# Antibody Fv substitutions against NAD(P)H-quinone oxidoreductase subunit I

The binder covers a patch of short helices and neighbouring loops and strands on its target, a bacterial protein annotated as NAD(P)H-quinone oxidoreductase subunit I, chloroplastic. On this surface, small nonpolar side chains (proline, valine and alanine) lie among lysines, an aspartate and other polar residues. All structures and binding effects described here come from computation rather than experiment.

Target sequence, possibly a single domain of the protein: MGAAFPMQAANCKQPPGIIVPVVNLKRCEGKADCVPVCPENVFEVRRIDDADFQALGFMNRLKLRVHGMQVAYTPNADACRACGLCVKACPEHAITLTRR

Starting Fv: VH: QVQLVQSGAEVKKPGSSVKVSCKASGGTLKYSLVSWVRQAPGQGLEYLGWIIPYSGITKYNEKFKGRVTITADKSTSTAYMELSSLRSEDTAVYYCARPTDYPGGYNGGGYWGQGTMVTVSS VL: DVVMTQSPLSLPVTLGQPASISCRSSQSLGGEYLNNLLYWFQQRPGQSPRRLIYKVSNRDSGVPDRFSGSGSGTDFTLKISRVEAEDVGVYYCMQDLRGPGTFGQGTKLEIK

This is the structural model for those sequences.
Amino acid sequence: MGAAFPMQAANCKQPPGIIVPVVNLKRCEGKADCVPVCPENVFEVRRIDDADFQALGFMNRLKLRVHGMQVAYTPNADACRACGLCVKACPEHAITLTRR
Amino acid sequence: QVQLVQSGAEVKKPGSSVKVSCKASGGTLKYSLVSWVRQAPGQGLEYLGWIIPYSGITKYNEKFKGRVTITADKSTSTAYMELSSLRSEDTAVYYCARPTDYPGGYNGGGYWGQGTMVTVSS
Amino acid sequence: DVVMTQSPLSLPVTLGQPASISCRSSQSLGGEYLNNLLYWFQQRPGQSPRRLIYKVSNRDSGVPDRFSGSGSGTDFTLKISRVEAEDVGVYYCMQDLRGPGTFGQGTKLEIK
């Protein structure tokens, strides 16, 4: 099962909330390029929740401490229309589009 | 501390184009949104658009209908704003801006260039 | 286009007193999950603009805590709890809903 679905020709908007972005917290460094590019304001970059941090392996926790503990969350994923701009914008390739 | 240094003042004739540069020192523009804003004499601020230099993704204010082009050169940490088909009402100070490092990494952030006066007159 | 309307446009304030600037958008800037993409900027005389507040209520680094922002939907407010001489300047709200933003007209704050 792919982590993302290819956009059809002409990049027509999808119904909201069907195909949504998923952030790989092991890759995300909090650079926040996903935030300004999202037309539906899906993303929030903030300090990682303690539970999510503890779920990471030792090396990934160390990496996050170096980068200031910031990761992207998708609190407004229900509004995502699968345009793919966040995937293109992320320099760490931390974002995929996935059917939920 | 990041400094944004813009190119010098320009005097242009109607119908010509201007290209203003914005160079970062003490940091990089590669991962940061770069915004362009202008201010006509005695007037308020008007947003032109932005670029994410890493990806090349841009967004423009529709008011300008393709007259504005924003580009960036990641290797020189320099962003550019070109405004074509200049009119007298384009006379303004043009600013670039970059957010502070996260968590303030949202649009219109804490570092602004000194401004570039562009005067359009016949 | 989203139109941002500020009130008042001119705001004389006695030093040490509170100040309040209102900003209203022509369209809702968001619901519970949209973070209301509303920003406040300060432009001191002869200087470049400076962002004070992002996403309604978050102060940028180095912004004194006497500045606070609040609001949601269409109605937003910037408050200065005690105005200081250095606060003189023009204040702008800006929205960034679905594109490059639009600014309010500006509110000129003066010490009287």

Binder residues carry H: for the heavy chain or L: for the light chain, and target residues have no prefix. Numbering is sequential along each chain, not by an antibody scheme.

In the starting model, CDR-H2 lies across Asp33, Pro36, Val37, Lys88, Ala89 and Pro91. CDR-H1 meets Lys31, Pro36 and Pro91, CDR-H3 reaches Val35, Val45 and Gln70, and CDR-L1 touches Asn76. Each mutant is made from and compared with the parent sequence, meaning the best design up to that point.

1. H:S55T, in CDR-H2, gives a predicted loss of binding. H:Ser55 rests against Lys88 on a target helix, and with threonine the model cannot place the Fv reliably. Threonine keeps the hydroxyl but adds a methyl branch near the backbone, which may crowd the helix or disturb the binder's loop. Serine stays.

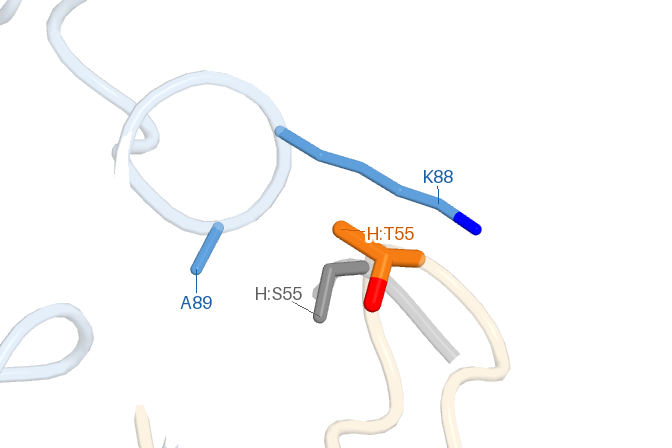
H:S55T overlaid on the parent pose beside Lys88 and Ala89, with the old side chain in gray, the new one in orange and target residues in blue. These views use one predicted model apiece and draw its polar contacts as dashes; the text follows the consensus of the predictions, so the two can differ.

2. H:Y102V, in CDR-H3, gives a large predicted gain. The tyrosine lies against Gln70, whereas the valine has no consistent partner on the target. The Fv settles into a different position, where H:Ser32 hydrogen-bonds to Asp33, the backbone of L:Leu97 hydrogen-bonds to Asn41, and H:Tyr31 exchanges Pro91 for Ala32. The benefit therefore seems indirect: removing the bulky ring may let other loops seat better. This mutant becomes the parent sequence.

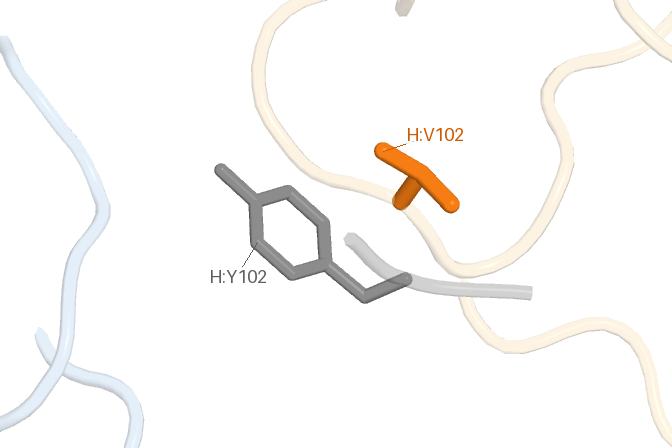
H:Y102V with the previous binder overlaid on the new pose, and no target residue near enough to be drawn.

3. With H:I57D in CDR-H2, the Fv is much less likely to bind, by the model. H:Ile57 spans Val37, Lys88 and Ala89, bridging two helical segments, and the mutant has no dependable placement. Aspartate might seem a good partner for the lysine, but it removes a hydrophobic surface and probably puts a charge against valine and alanine, where shedding water is costly. Isoleucine is retained.

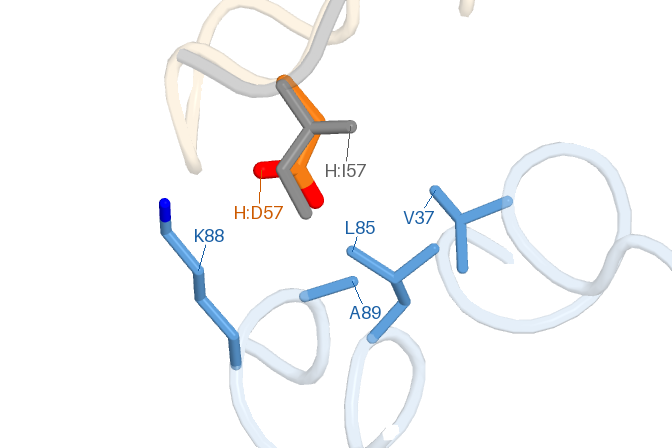
H:I57D overlaid on the parent pose, with Val37, Leu85, Lys88 and Ala89.

4. L:L37F, in CDR-L1, reduces predicted binding. The leucine only grazes Asn41, while the larger phenylalanine presses against both Asn41 and Val35. The added contact does not explain the loss, although the rigid ring may be awkward to accommodate. Touching more of the target is not necessarily an improvement, and the substitution is dropped.

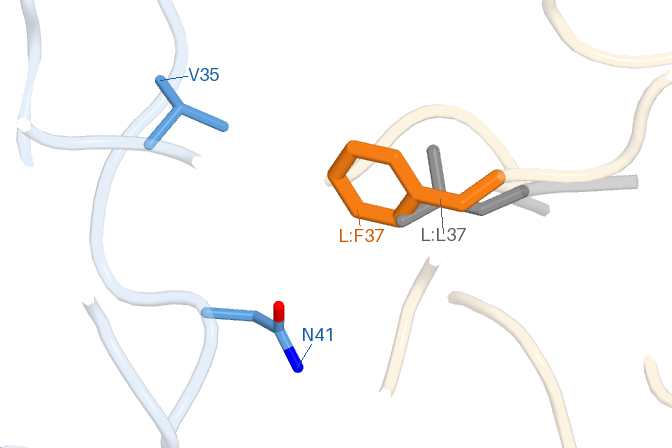
L:L37F beside Val35 and Asn41.

5. After L:Y33F, also in CDR-L1, predicted binding is essentially unchanged. In the current parent sequence the tyrosine leans on Asn76, and phenylalanine does the same. The two differ only by a hydroxyl, so that group appears to contribute little here. The parent sequence keeps tyrosine.

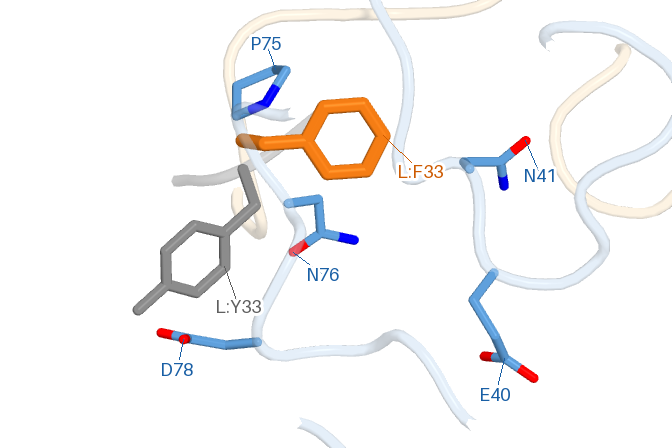
L:Y33F with Glu40, Asn41, Pro75, Asn76 and Asp78.

6. H:Y106A, in CDR-H3, brings a large predicted loss. H:Tyr106 covers Ala32 and Val35, and once it is cut back to a methyl group the model finds no convincing arrangement of the complex. A broad ring can shield these small nonpolar side chains from water, while alanine is probably too short to do so. The substitution is not kept.

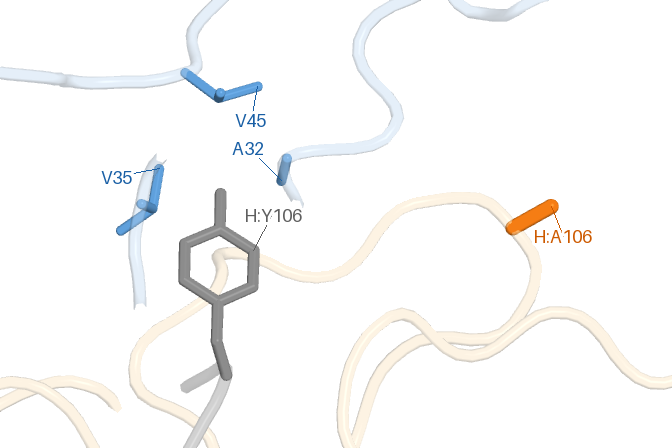
H:Y106A overlaid on the parent pose, near Ala32, Val35 and Val45.

7. Predicted binding is sharply reduced by H:Y54V in CDR-H2. H:Tyr54 sits against Cys90 and Pro91, and with valine the position of the Fv becomes uncertain. Aromatic rings often stack well on proline, and a short, branched side chain presumably cannot reproduce the reach or flat face of tyrosine. The parent sequence stands.

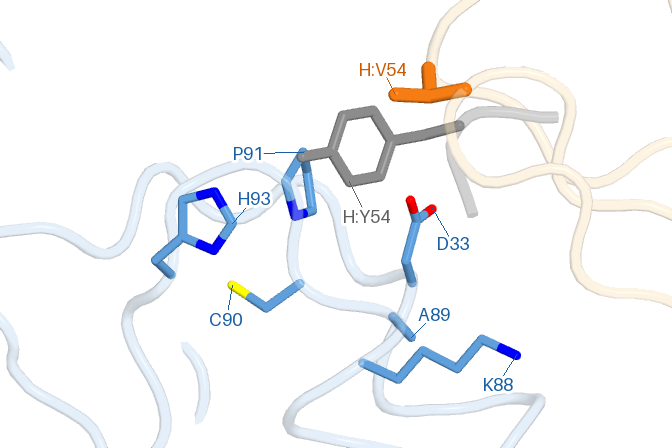
H:Y54V overlaid on the parent pose, with target residues including Asp33, Cys90, Pro91 and His93.

8. H:I57E makes the Fv much less likely to bind, by the model. Where isoleucine fits against Val37, Lys88 and Ala89, glutamate yields no trustworthy complex. It is longer than aspartate yet also fares badly, which suggests that extra reach toward the lysine cannot compensate for an acid on a largely nonpolar patch. H:Ile57 remains.

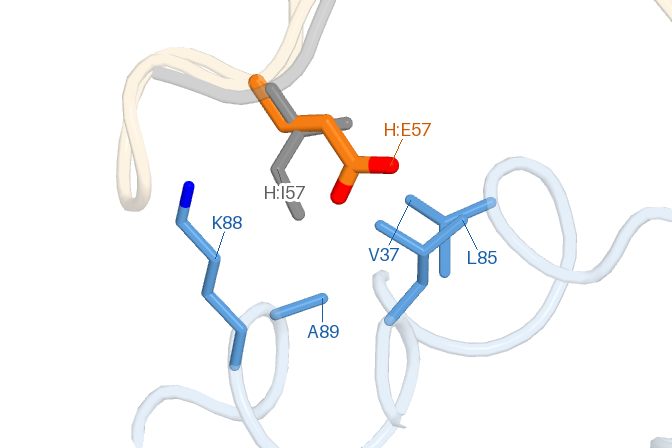
H:I57E overlaid on the parent pose, among Val37, Leu85, Lys88 and Ala89.

9. H:Y54M results in a large predicted loss. The tyrosine's contact with Cys90 and Pro91 gives way to a complex that the model cannot settle. Methionine is hydrophobic and longer than valine, so nonpolar length alone appears insufficient. It lacks both the ring and the hydroxyl of tyrosine, and it is not carried forward.

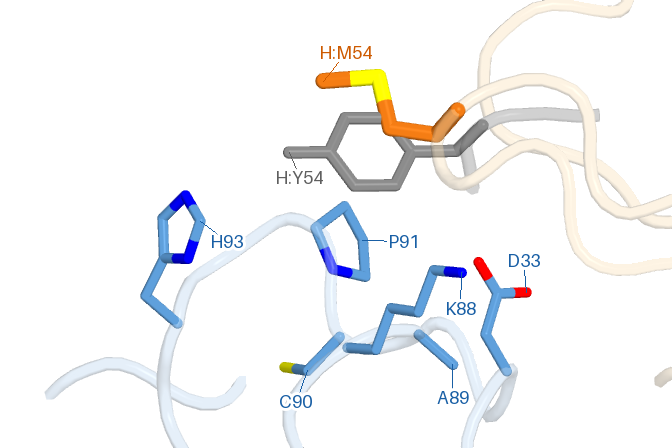
H:Y54M with Asp33, the stretch from Lys88 to Pro91, and His93.

10. With H:Y106P in CDR-H3, predicted binding is reduced. The Fv moves, and the proline meets Pro36 instead of the tyrosine's partners, Ala32 and Val35. The loss is milder than with alanine, perhaps because proline still supplies some nonpolar contact. Neither small residue replaces the aromatic side chain, so tyrosine stays.

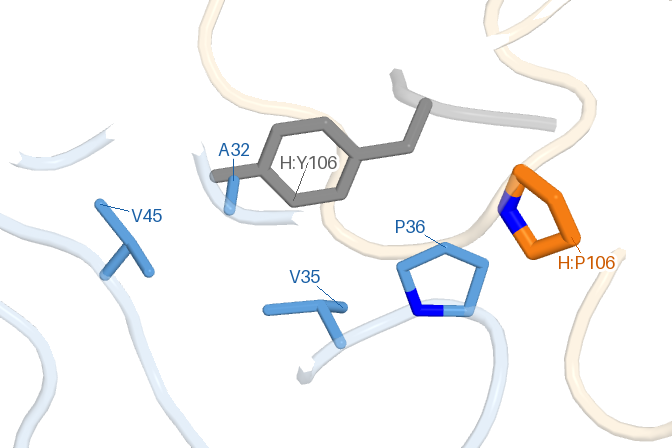
H:Y106P beside Ala32, Val35, Pro36 and Val45.

11. H:S55R, in CDR-H2, produces a large predicted loss. In the current parent sequence, serine only brushes Lys88 and Ala89, and arginine leaves the binding mode unresolved. Together with the threonine result, this suggests limited room at the position. Arginine also brings a positive charge near Lys88, which may add repulsion. The substitution is discarded.

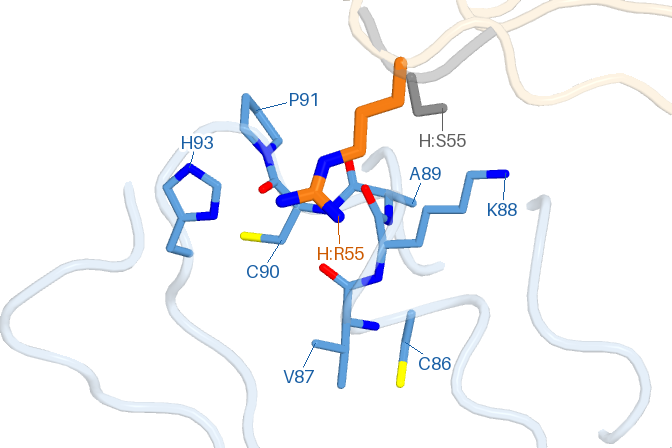
H:S55R overlaid on the parent pose, with the stretch from Cys86 to Pro91 and His93.

12. The CDR-L1 mutant L:Q27F is less likely to bind, by the model. Neither glutamine nor phenylalanine makes lasting contact with the target, so the contacts offer no explanation. An effect on the shape of the loop is possible but unproven. Glutamine is retained.

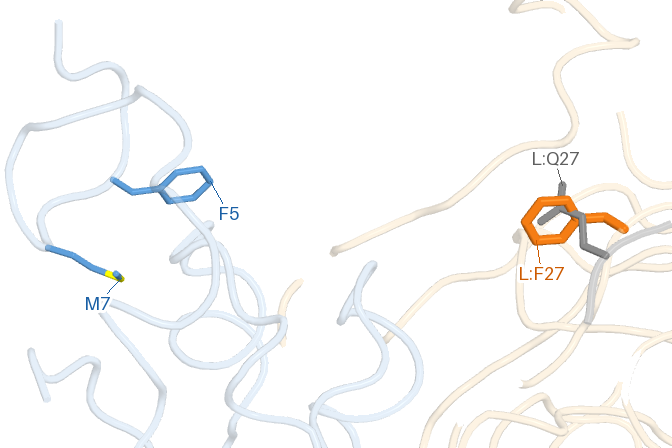
L:Q27F with the target's Phe5 and Met7.

13. H:Y54F greatly reduces predicted binding. Tyrosine lies against Cys90 and Pro91, but with phenylalanine the Fv repositions and the ring no longer engages the target consistently. Only the hydroxyl has been removed. Since valine and methionine also lose heavily, the position seems to need the whole tyrosine, although no hydrogen bond is identified that would explain the hydroxyl's role. H:Tyr54 stays.

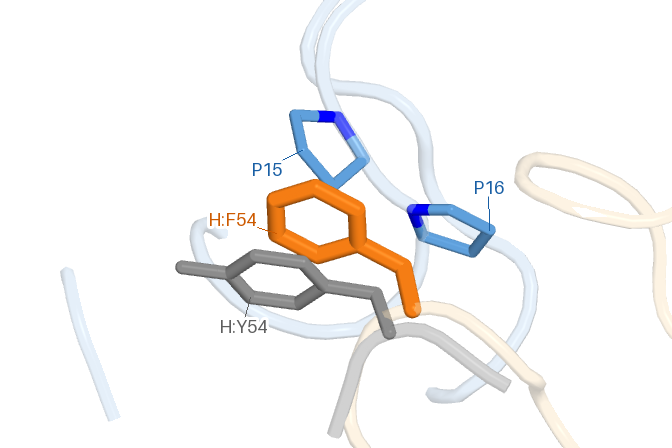
H:Y54F with the previous binder overlaid on the new pose, and Pro15 and Pro16 drawn.

14. H:Y31Q, in CDR-H1, leaves predicted binding about the same. Tyrosine contacts Lys31 and Ala32, and glutamine keeps only Ala32. Next door, H:Lys30 takes up the contact with Lys31 and hydrogen-bonds to the backbone of Glu29, while the bond from H:Ser32 to Asp33 disappears. These changes plausibly cancel out, and the parent sequence keeps tyrosine.

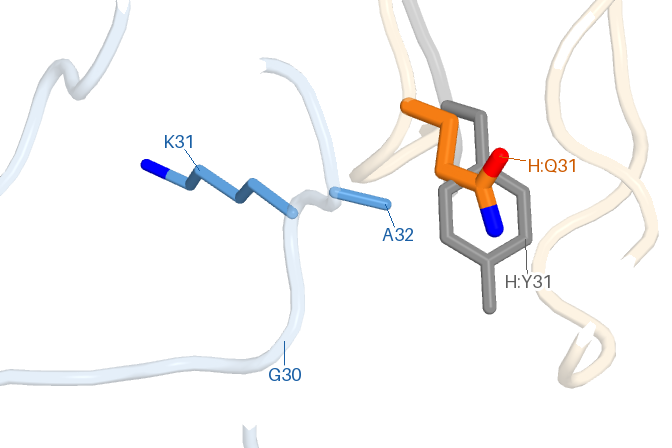
H:Y31Q beside Gly30, Lys31 and Ala32.

15. With H:I52L in CDR-H2, predicted binding is improved. Both side chains sit against Asp33 and Pro36, but the Fv adjusts its position. H:Tyr54 now reaches Lys31 and H:Ser55 settles against Ala89, while the backbone hydrogen bond from L:Leu97 to Asn41 is lost. Leucine has the same size as isoleucine but branches farther from the backbone, which may let its neighbours fit more closely. The substitution is carried forward.

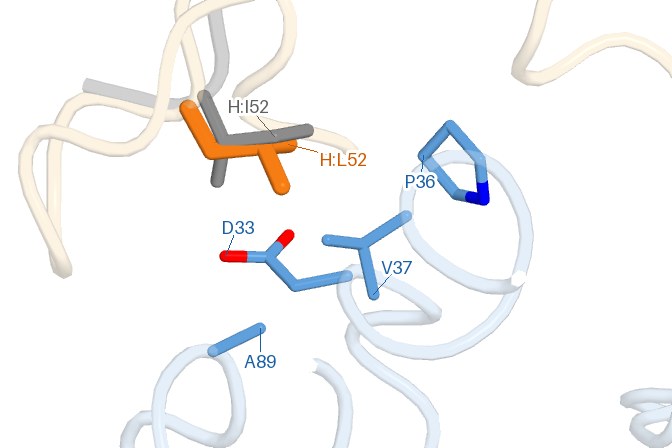
H:I52L with Asp33, Pro36, Val37 and Ala89.

The best design overall is H:I52L/H:Y102V. It shows a large predicted gain over the starting Fv, and its interface is modelled with confidence.

Final Fv: VH: QVQLVQSGAEVKKPGSSVKVSCKASGGTLKYSLVSWVRQAPGQGLEYLGWILPYSGITKYNEKFKGRVTITADKSTSTAYMELSSLRSEDTAVYYCARPTDVPGGYNGGGYWGQGTMVTVSS VL: DVVMTQSPLSLPVTLGQPASISCRSSQSLGGEYLNNLLYWFQQRPGQSPRRLIYKVSNRDSGVPDRFSGSGSGTDFTLKISRVEAEDVGVYYCMQDLRGPGTFGQGTKLEIK

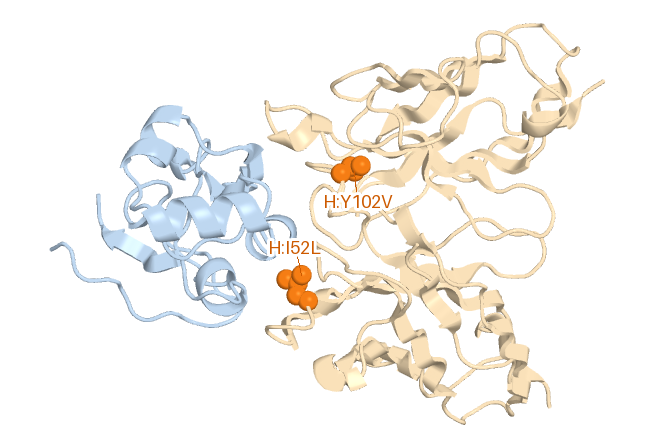
The whole final complex, with the target in pale blue, the binder in pale orange and the side chains of H:I52L/H:Y102V as orange spheres.

The predictions favor a binder whose heavy chain covers the target's small nonpolar residues with closely fitting hydrophobic and aromatic side chains. H:Leu33, H:Trp50 and H:Leu52 gather around Pro36, with leucine preferred to isoleucine at H:52 and the other two untested. H:57 favors a hydrophobic side chain such as isoleucine across Val37, Lys88 and Ala89. H:54 favors tyrosine, hydroxyl included, against Pro91, and H:106 favors a broad side chain such as tyrosine over Ala32 and Val35. The smaller residues tried do best at H:55, where serine lies beside Ala89, and at H:102, where valine appears to help indirectly.

Other positions are more tolerant: glutamine at H:31 and phenylalanine at L:33 leave predicted binding about unchanged. The predictions argue against acids at H:57 despite the nearby lysine, added bulk at H:55, small residues at H:106, even a conservative replacement of H:Tyr54, and phenylalanine at L:27 or L:37.